Researcher: How does a nanobody grip a surface where nonpolar side chains lie among polar groups and exposed loop backbone? Covering the former sheds water favourably, while burying the latter calls for hydrogen-bond partners. The target is a DUF6287 domain-containing protein from Streptococcus canis.

Target sequence: MDLESIKQGNFSSISGTWRRARDGSTLVFDNQGLTDQSLELSISIVDGNVIGSLKQNDSMTGGSIVVFLPAGVSHPYATNEAPDKSDQTKERIWSGNGIAYDDSDFYYKVGN

Starting nanobody: EVQLVESGGGLVQAGGSLRLSCVASGITIISDRMAWYRQPPGNERDWVATIILDFLNYADSVKGRFTVSRDNAKNTLYLQMNSLEPEDTATYYCWDFSRKIWGQGTLVTVSS

Predicted complex (target, then binder):
Amino acid sequence: MDLESIKQGNFSSISGTWRRARDGSTLVFDNQGLTDQSLELSISIVDGNVIGSLKQNDSMTGGSIVVFLPAGVSHPYATNEAPDKSDQTKERIWSGNGIAYDDSDFYYKVGN
Amino acid sequence: EVQLVESGGGLVQAGGSLRLSCVASGITIISDRMAWYRQPPGNERDWVATIILDFLNYADSVKGRFTVSRDNAKNTLYLQMNSLEPEDTATYYCWDFSRKIWGQGTLVTVSS
Repeated sequence: MDLESIKQGNFSSISGTWRRARDGSTLVFDNQGLTDQSLELSISIVDGNVIGSLKQNDSMTGGSIVVFLPAGVSHPYATNEAPDKSDQTKERIWSGNGIAYDDSDFYYKVGN
Repeated sequence: EVQLVESGGGLVQAGGSLRLSCVASGITIISDRMAWYRQPPGNERDWVATIILDFLNYADSVKGRFTVSRDNAKNTLYLQMNSLEPEDTATYYCWDFSRKIWGQGTLVTVSS
């Protein structure tokens, strides 16, 4: 996962399918970004982190925070009371709107 | 020591409106990474809305009725709540993602 390339709009380092265990949902990236036209991903740089917003484009009400996490990097909003419970040895994409960071909330790249 | 102070809560009739404010203590600048949460009586704290830079996300239950805004000149985060319903009754908290601190809360009671 290359955060500098993602900052520049190049998603090649994360291209492929990512799956979250909580609901079985997937995110699919190509080199230009998220391939699902029904989803809107907006990203920004916040204190060196790639953080953004993920929403459905049509009459969907709501959305979530998205965080791109290289291997060995903990979730920037995790605390001692709400720790990052993911497999931090792997690249992950987190999406959520709570303050709990359970492993099932993280997307992991699948061999698709 | 930085403290967040919410205000603007109170008793309001269903269909009514309130605007909540959140300020940091002293001359401390409100972060560009803030959220609103609420805790209904006897329940856990629920996510309401998030503002990260220009990204705005809302819980499905409040989208179209609530608006988050930030006034940098007044160093204040706002939650405008319209078309209030009895299920919006809760103590409302602001959260600072950067400092990882909660406000003290402001009670909103919506009567039927």

Modeller: The structures and binding effects here are all model predictions, and experiments might show something different. Numbering runs sequentially along each chain, with no antibody scheme. Every substitution is in the binder, and each mutant is compared with the parent sequence, the best design up to that point.

Researcher: After F97G, in CDR3, does the binder hold the target more or less avidly?

Modeller: Far less avidly, the prediction says. Binder F97 rests against target I65 and Y77, and with glycine there is no reliable bound structure. Removing the ring probably leaves nonpolar surface uncovered and loosens the loop. F97 stays.

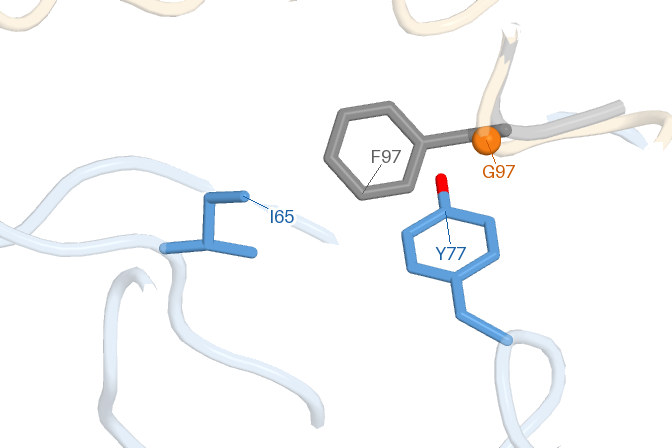
F97G laid onto the parent's pose beside target I65 and Y77, with the old side chain gray, the new residue orange and target residues blue. The close-ups each come from a single predicted structure, whose polar contacts are dashed; the discussion ignores those that don't recur across predictions.

Researcher: Would I52L, in CDR2, be a step backward or forward?

Modeller: Backward: predicted binding worsens, so I52 stays. It contacts target I65, whereas the leucine mutant cannot be placed with confidence. The two residues differ in where they branch, so shape may matter in this parent sequence.

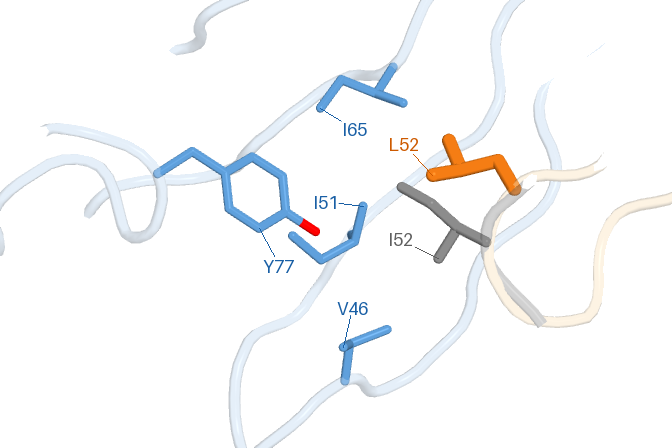
I52L with target V46, I51, I65 and Y77.

Researcher: What does Y58G, also in CDR2, do to affinity?

Modeller: It reduces predicted affinity and is dropped. Binder Y58 only grazes target T61 and G62, which hardly explains the loss, and the mutant's placement is uncertain. Glycine may make this stretch of the binder too flexible.

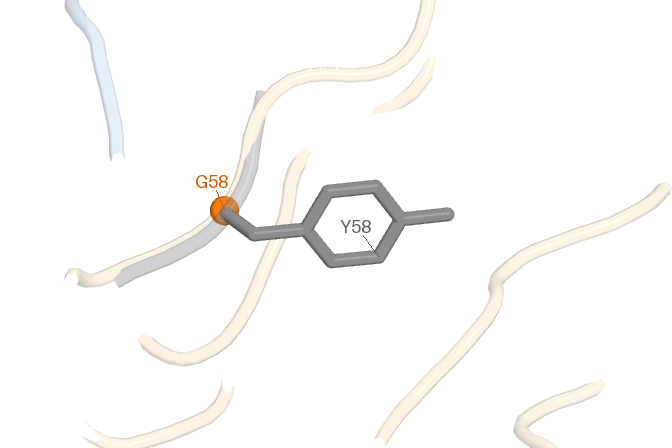
Y58G laid onto the parent's pose, with no target residue close enough to draw.

Researcher: Does the CDR3 mutant W95V bind less or more avidly than the parent sequence?

Modeller: Less avidly, as modelled. Binder W95 just brushes target I99, and valine yields no dependable complex. The large indole may support neighbouring binder side chains as well as reaching the target. W95 is retained.

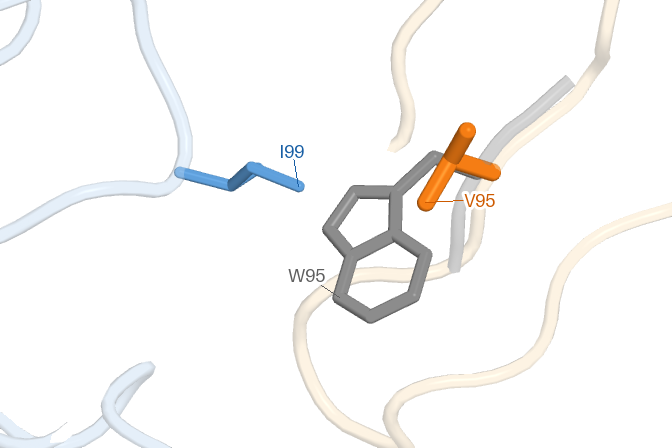
W95V laid onto the parent's pose, with target I99.

Researcher: True or false: R33F, in CDR1, changes how well the binder holds the target.

Modeller: True; it is predicted to bind far better. Binder R33 lies against target V46 and Y77 and forms a salt bridge with D47, while F33 sits against I65 and Y77. A neutral ring plausibly suits this patch better than a charge that is costly to strip of water.

The surroundings shift too. Binder Y37 moves its hydrogen bond from the backbone of target N97 to that of I99, and binder W47 and T50 gain hydrogen bonds to the N97 backbone. Binder T50 and F55 lose contact with target I65 and S44, respectively. R33F enters the parent sequence.

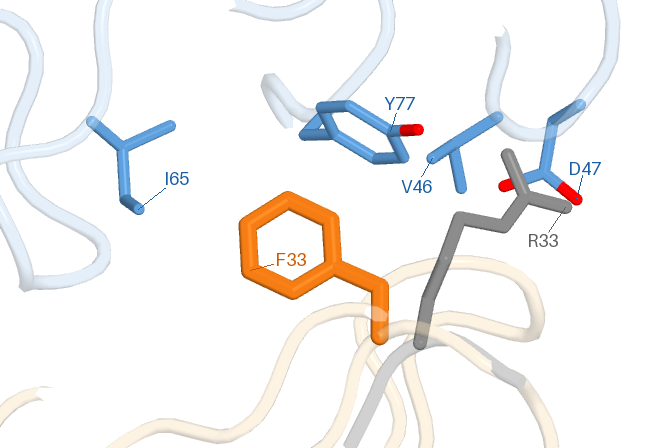
R33F with target V46, D47, I65 and Y77.

Researcher: How is the favourability of binding affected by L56Y in CDR2 together with W95E?

Modeller: Computed favourability goes down sharply, and neither is kept. Binder L56 skims target M60, T61 and G62, while W95 now leans on T79 and I99. The mutant has no trustworthy placement. A carboxylate replacing the indole beside target I99 is a likely problem, but the two effects cannot be separated.

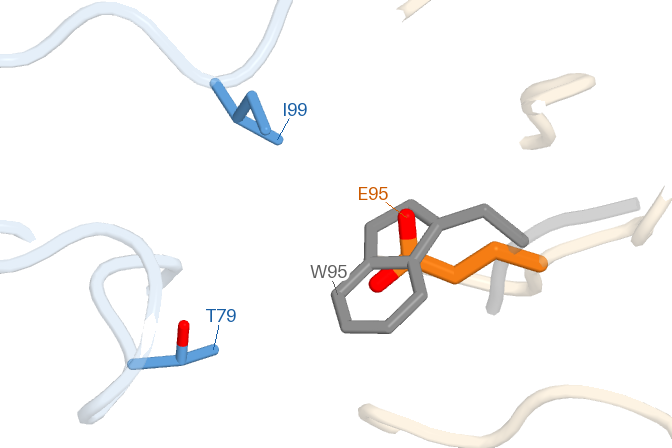
W95E with target T79 and I99.

Researcher: After F97M, is binding more or less avid?

Modeller: Much less avid, by prediction. In this parent sequence, binder F97 fits against target Y77, G98 and I99, and methionine gives no convincing bound arrangement. Since glycine also fares badly, the site seems to need a broad, rigid ring that a flexible nonpolar chain cannot mimic. F97 remains.

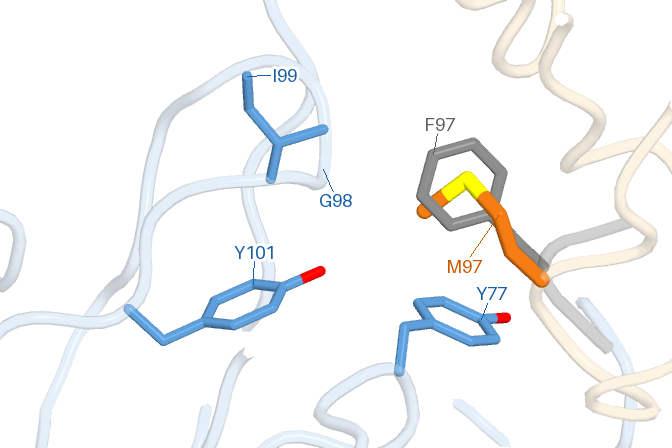
F97M with target Y77, G98, I99 and Y101.

Researcher: Would Y58F be a step in either direction?

Modeller: More like standing still, in predicted binding. Binder Y58 contacts target T61, and F58 lightly touches G62. The hydroxyl appears dispensable, but removing it gains nothing, so Y58 stays.

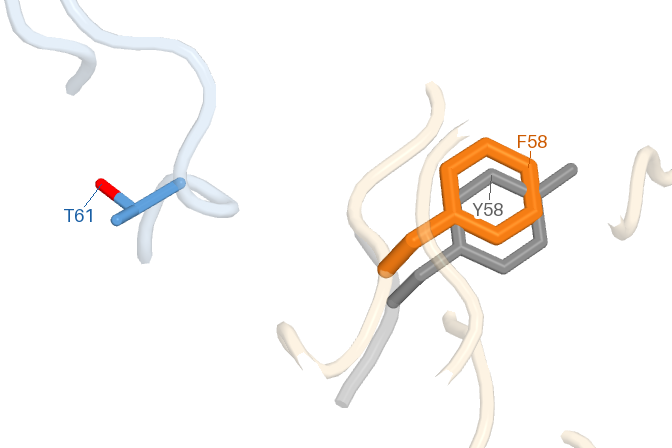
Y58F with target T61.

Researcher: What does S98D, in CDR3, do to affinity?

Modeller: It lowers the expected affinity. Binder S98 hydrogen-bonds to target D47. Aspartate still contacts D47 but sets one negative charge beside another, and binder L53 loses its contact with target V46. Trading a hydrogen bond for repulsion is the likely cost, and S98 is kept.

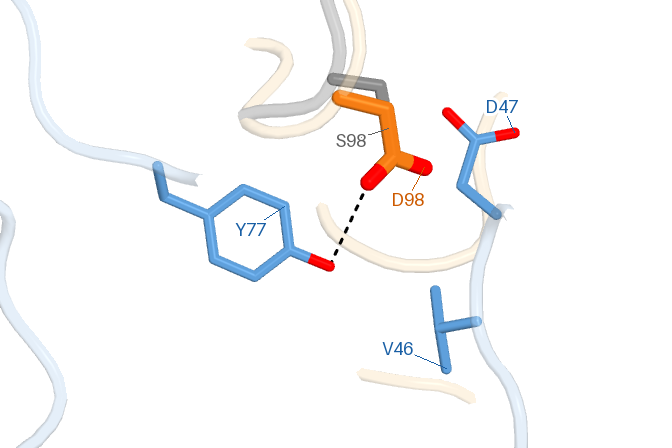
S98D with target V46, D47 and Y77.

Researcher: Does the L56I mutant bind less or more avidly than the parent sequence?

Modeller: More avidly in the model, so L56I joins R33F. Leucine has only glancing contact with target M60, T61 and G62, and isoleucine only with target K55. Such faint contacts do not explain the gain.

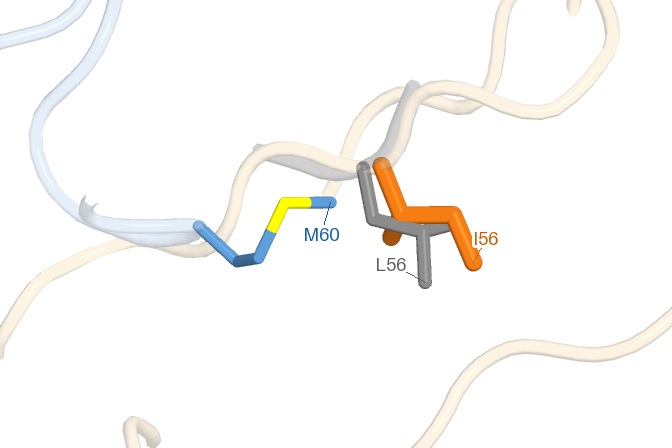
L56I with target M60.

Researcher: True or false: with N57D, in CDR2, the binder holds the target as well as the parent sequence does.

Modeller: False; predicted binding is far weaker. Binder N57 lies against target G63. D57 makes a hydrogen bond to target N97, but binder F33 loses target I65 and binder K63 loses target T61. The new bond may not repay the cost of partly burying a charge. N57 stays.

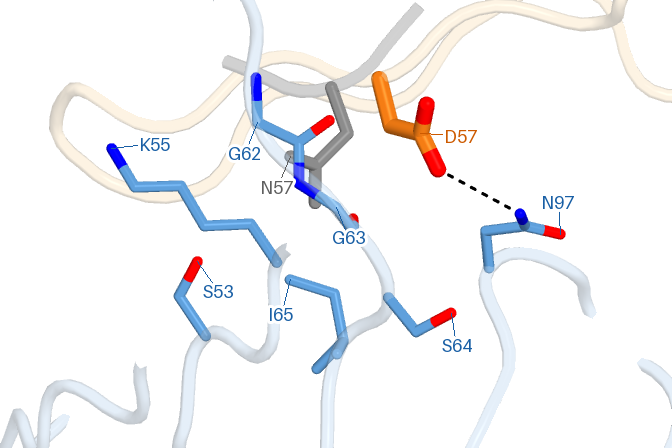
N57D with target residues including G62, G63, I65 and N97.

Researcher: How do F33I and Y58T together affect the favourability of binding?

Modeller: It is about the same, as computed. Where binder F33 meets target I65 and Y77, I33 meets V46, I51 and Y77. Binder T58 replaces a faint touch on target T61 and G62 with a backbone-to-backbone hydrogen bond to G62.

Among other shifts, binder I56 gains a backbone hydrogen bond to target K55, binder D32 approaches the like-charged target D47, and binder I52 and W95 lose target V46 and T79. Gains and losses may cancel, and neither substitution is carried forward.

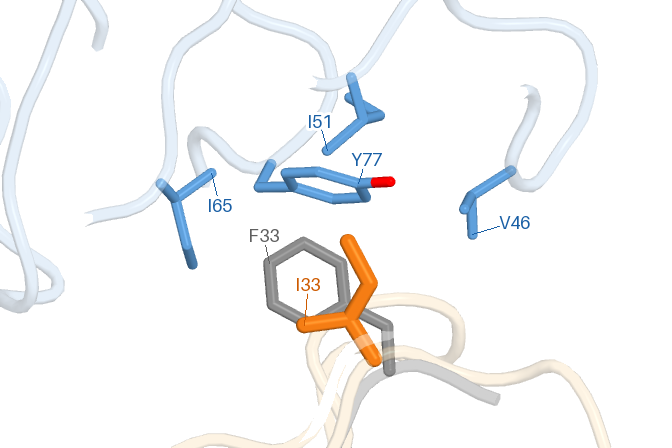
F33I with target V46, I51, I65 and Y77.

Researcher: After A59N, in CDR2, does the binder hold on more or less avidly?

Modeller: Apparently neither; modelled binding looks unchanged. Neither alanine nor asparagine keeps a consistent contact with the target, which probably accounts for the indifference. The parent sequence keeps A59.

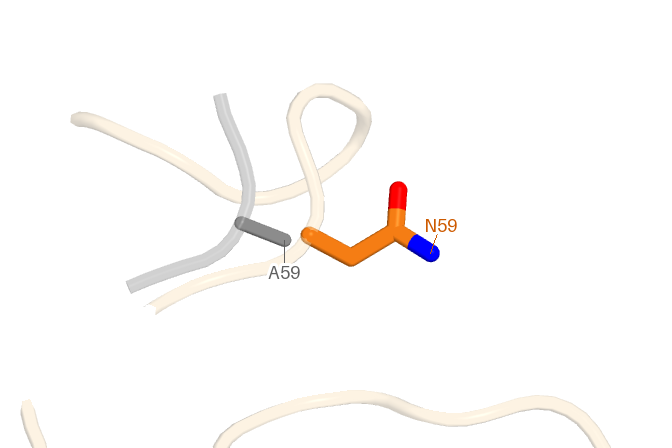
A59N, with no target residue close enough to draw.

Researcher: Would F55P with I56V, both in CDR2, move the binder backward or forward?

Modeller: Predicted binding stays about where it is. Binder F55 contacts target S53 and proline has no lasting contact, while valine grazes target K55 just as isoleucine does. Binder F33 picks up target V46 and I51, although binder I52 loses V46 and F97 loses target I99. This repacking may offset the missing ring. Neither substitution is adopted.

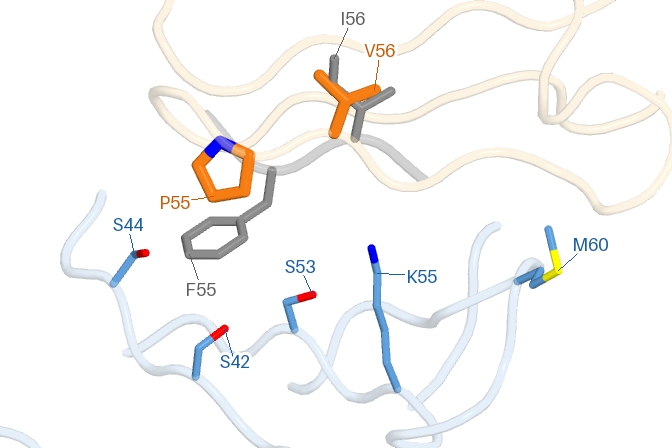
F55P and I56V with target S42, S44, S53, K55 and M60.

Researcher: What does N57I do to affinity?

Modeller: It leaves predicted affinity essentially alone. Isoleucine extends the contact from target G63 to S64 and I65, but binder F33 loses target I65 and binder I52 loses target V46. Set beside N57D, this suggests that the position accepts a neutral side chain more readily than a negative one. N57 is retained.

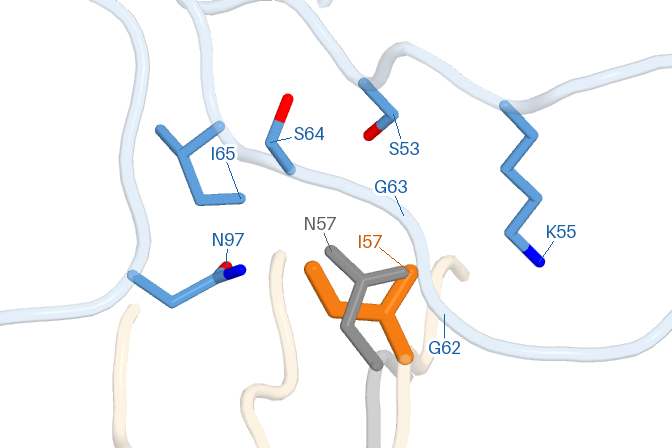
N57I with target residues including G63, S64, I65 and N97.

Researcher: Does the I52K mutant bind less or more avidly than the parent sequence?

Modeller: Far less avidly, according to the model. Binder I52 now nestles against target V46 and I51, and the lysine mutant finds no well-defined position. Burying an ammonium group among those nonpolar strand residues is probably costly. The substitution is discarded.

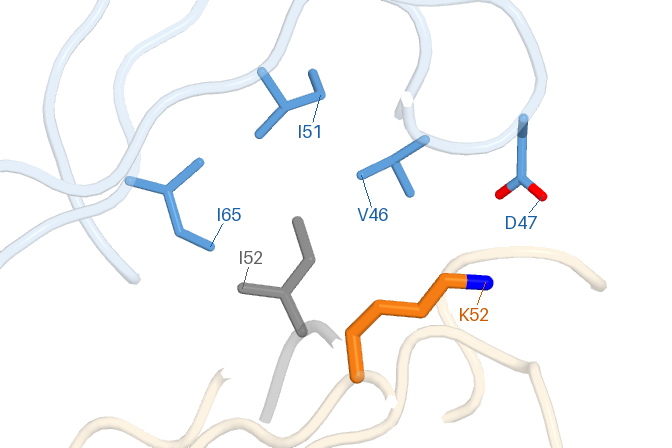
I52K with target V46, D47, I51 and I65.

Researcher: True or false: with I52L and I56K together, binding differs from that of the parent sequence.

Modeller: True; it is predicted to be far stronger, and both are carried forward. Binder L52 contacts target V46 and I65, where isoleucine contacts V46 and I51. Position 56 stays peripheral, exchanging a light touch on target K55 for one on G62, and binder N57 shifts its packing from target G63 to G62.

Neither substitution can take the credit alone. I52L by itself is unfavourable in the starting design, so its effect may depend on having F33 or K56 alongside, or lysine may supply the gain.

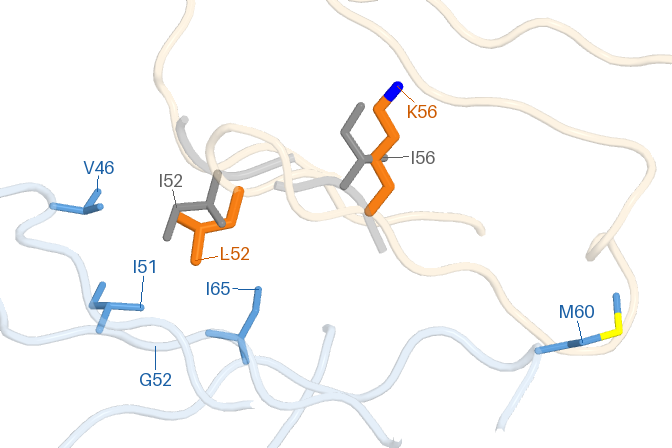
I52L and I56K with target V46, I51, G52, M60 and I65.

Researcher: How is the favourability of binding affected by L52K?

Modeller: It falls steeply in the prediction. Leucine covers target V46 and I65, whereas lysine leaves the complex unresolved. This echoes I52K and supports the inference that this nonpolar patch resists a charged partner. L52 stays.

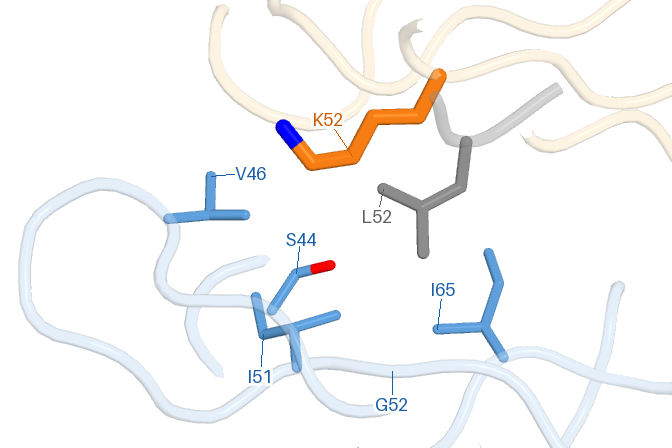
L52K with target S44, V46, I51, G52 and I65.

Researcher: After F55P on its own, is binding more or less avid?

Modeller: Far less avid, as modelled, so F55 is kept. Its ring now spans target S53, S64 and I65, while proline reaches only S53. New contacts from binder N57 to target G63 and binder Y58 to target T61 apparently do not compensate. Proline is tolerated alongside I56V in the earlier parent sequence, where F55 contacts only S53, so there may now be more to lose.

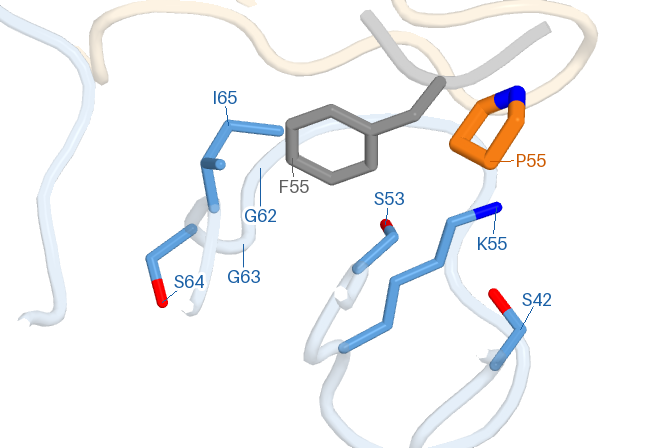
F55P with target residues including S53, S64 and I65.

Researcher: Which design comes out best overall?

Modeller: The one carrying R33F, I52L and L56K relative to the start. It is predicted to bind far better than the starting nanobody, and its interface is modelled with confidence.

Final sequence: EVQLVESGGGLVQAGGSLRLSCVASGITIISDFMAWYRQPPGNERDWVATILLDFKNYADSVKGRFTVSRDNAKNTLYLQMNSLEPEDTATYYCWDFSRKIWGQGTLVTVSS

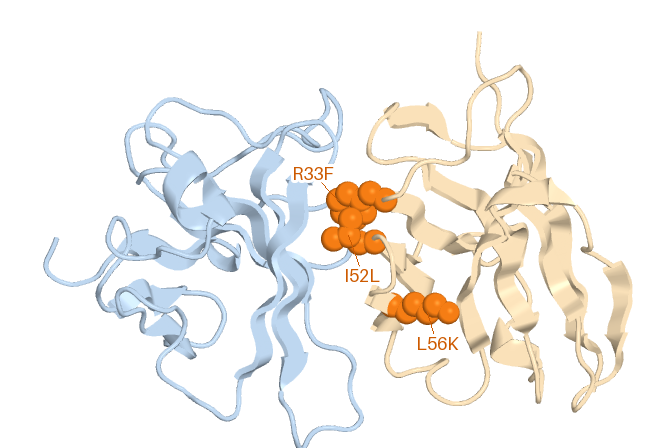
The whole final complex, with the target pale blue, the binder pale orange and the side chains that differ from the start as orange spheres.

Researcher: What does this target want from a binder?

Modeller: The predictions favour nonpolar cover for target V46, I65, Y77 and I99. That means phenylalanine at binder position 97, tryptophan at 95 and a hydrophobic residue such as phenylalanine at 33. Position 52 wants a branched aliphatic side chain, with leucine suiting the company of F33 and K56, and in that setting the ring at 55 matters too.

Polar contacts surround this core. Binder S98 offers a small neutral partner to target D47, while binder Y37, T50, N57 and K100 hydrogen-bond to the target's loop backbone, though only N57 of those four is varied here. Binder positions 56, 58 and 59 make little contact and allow some variety, although the choice at 56 can still alter predicted binding.

The predictions argue against lysine at binder position 52, aspartate at 57 or 98, glycine at 58, and giving up the rings at 95 and 97. They also favour judging each substitution in its current surroundings, because the same change can fare differently once its neighbours change.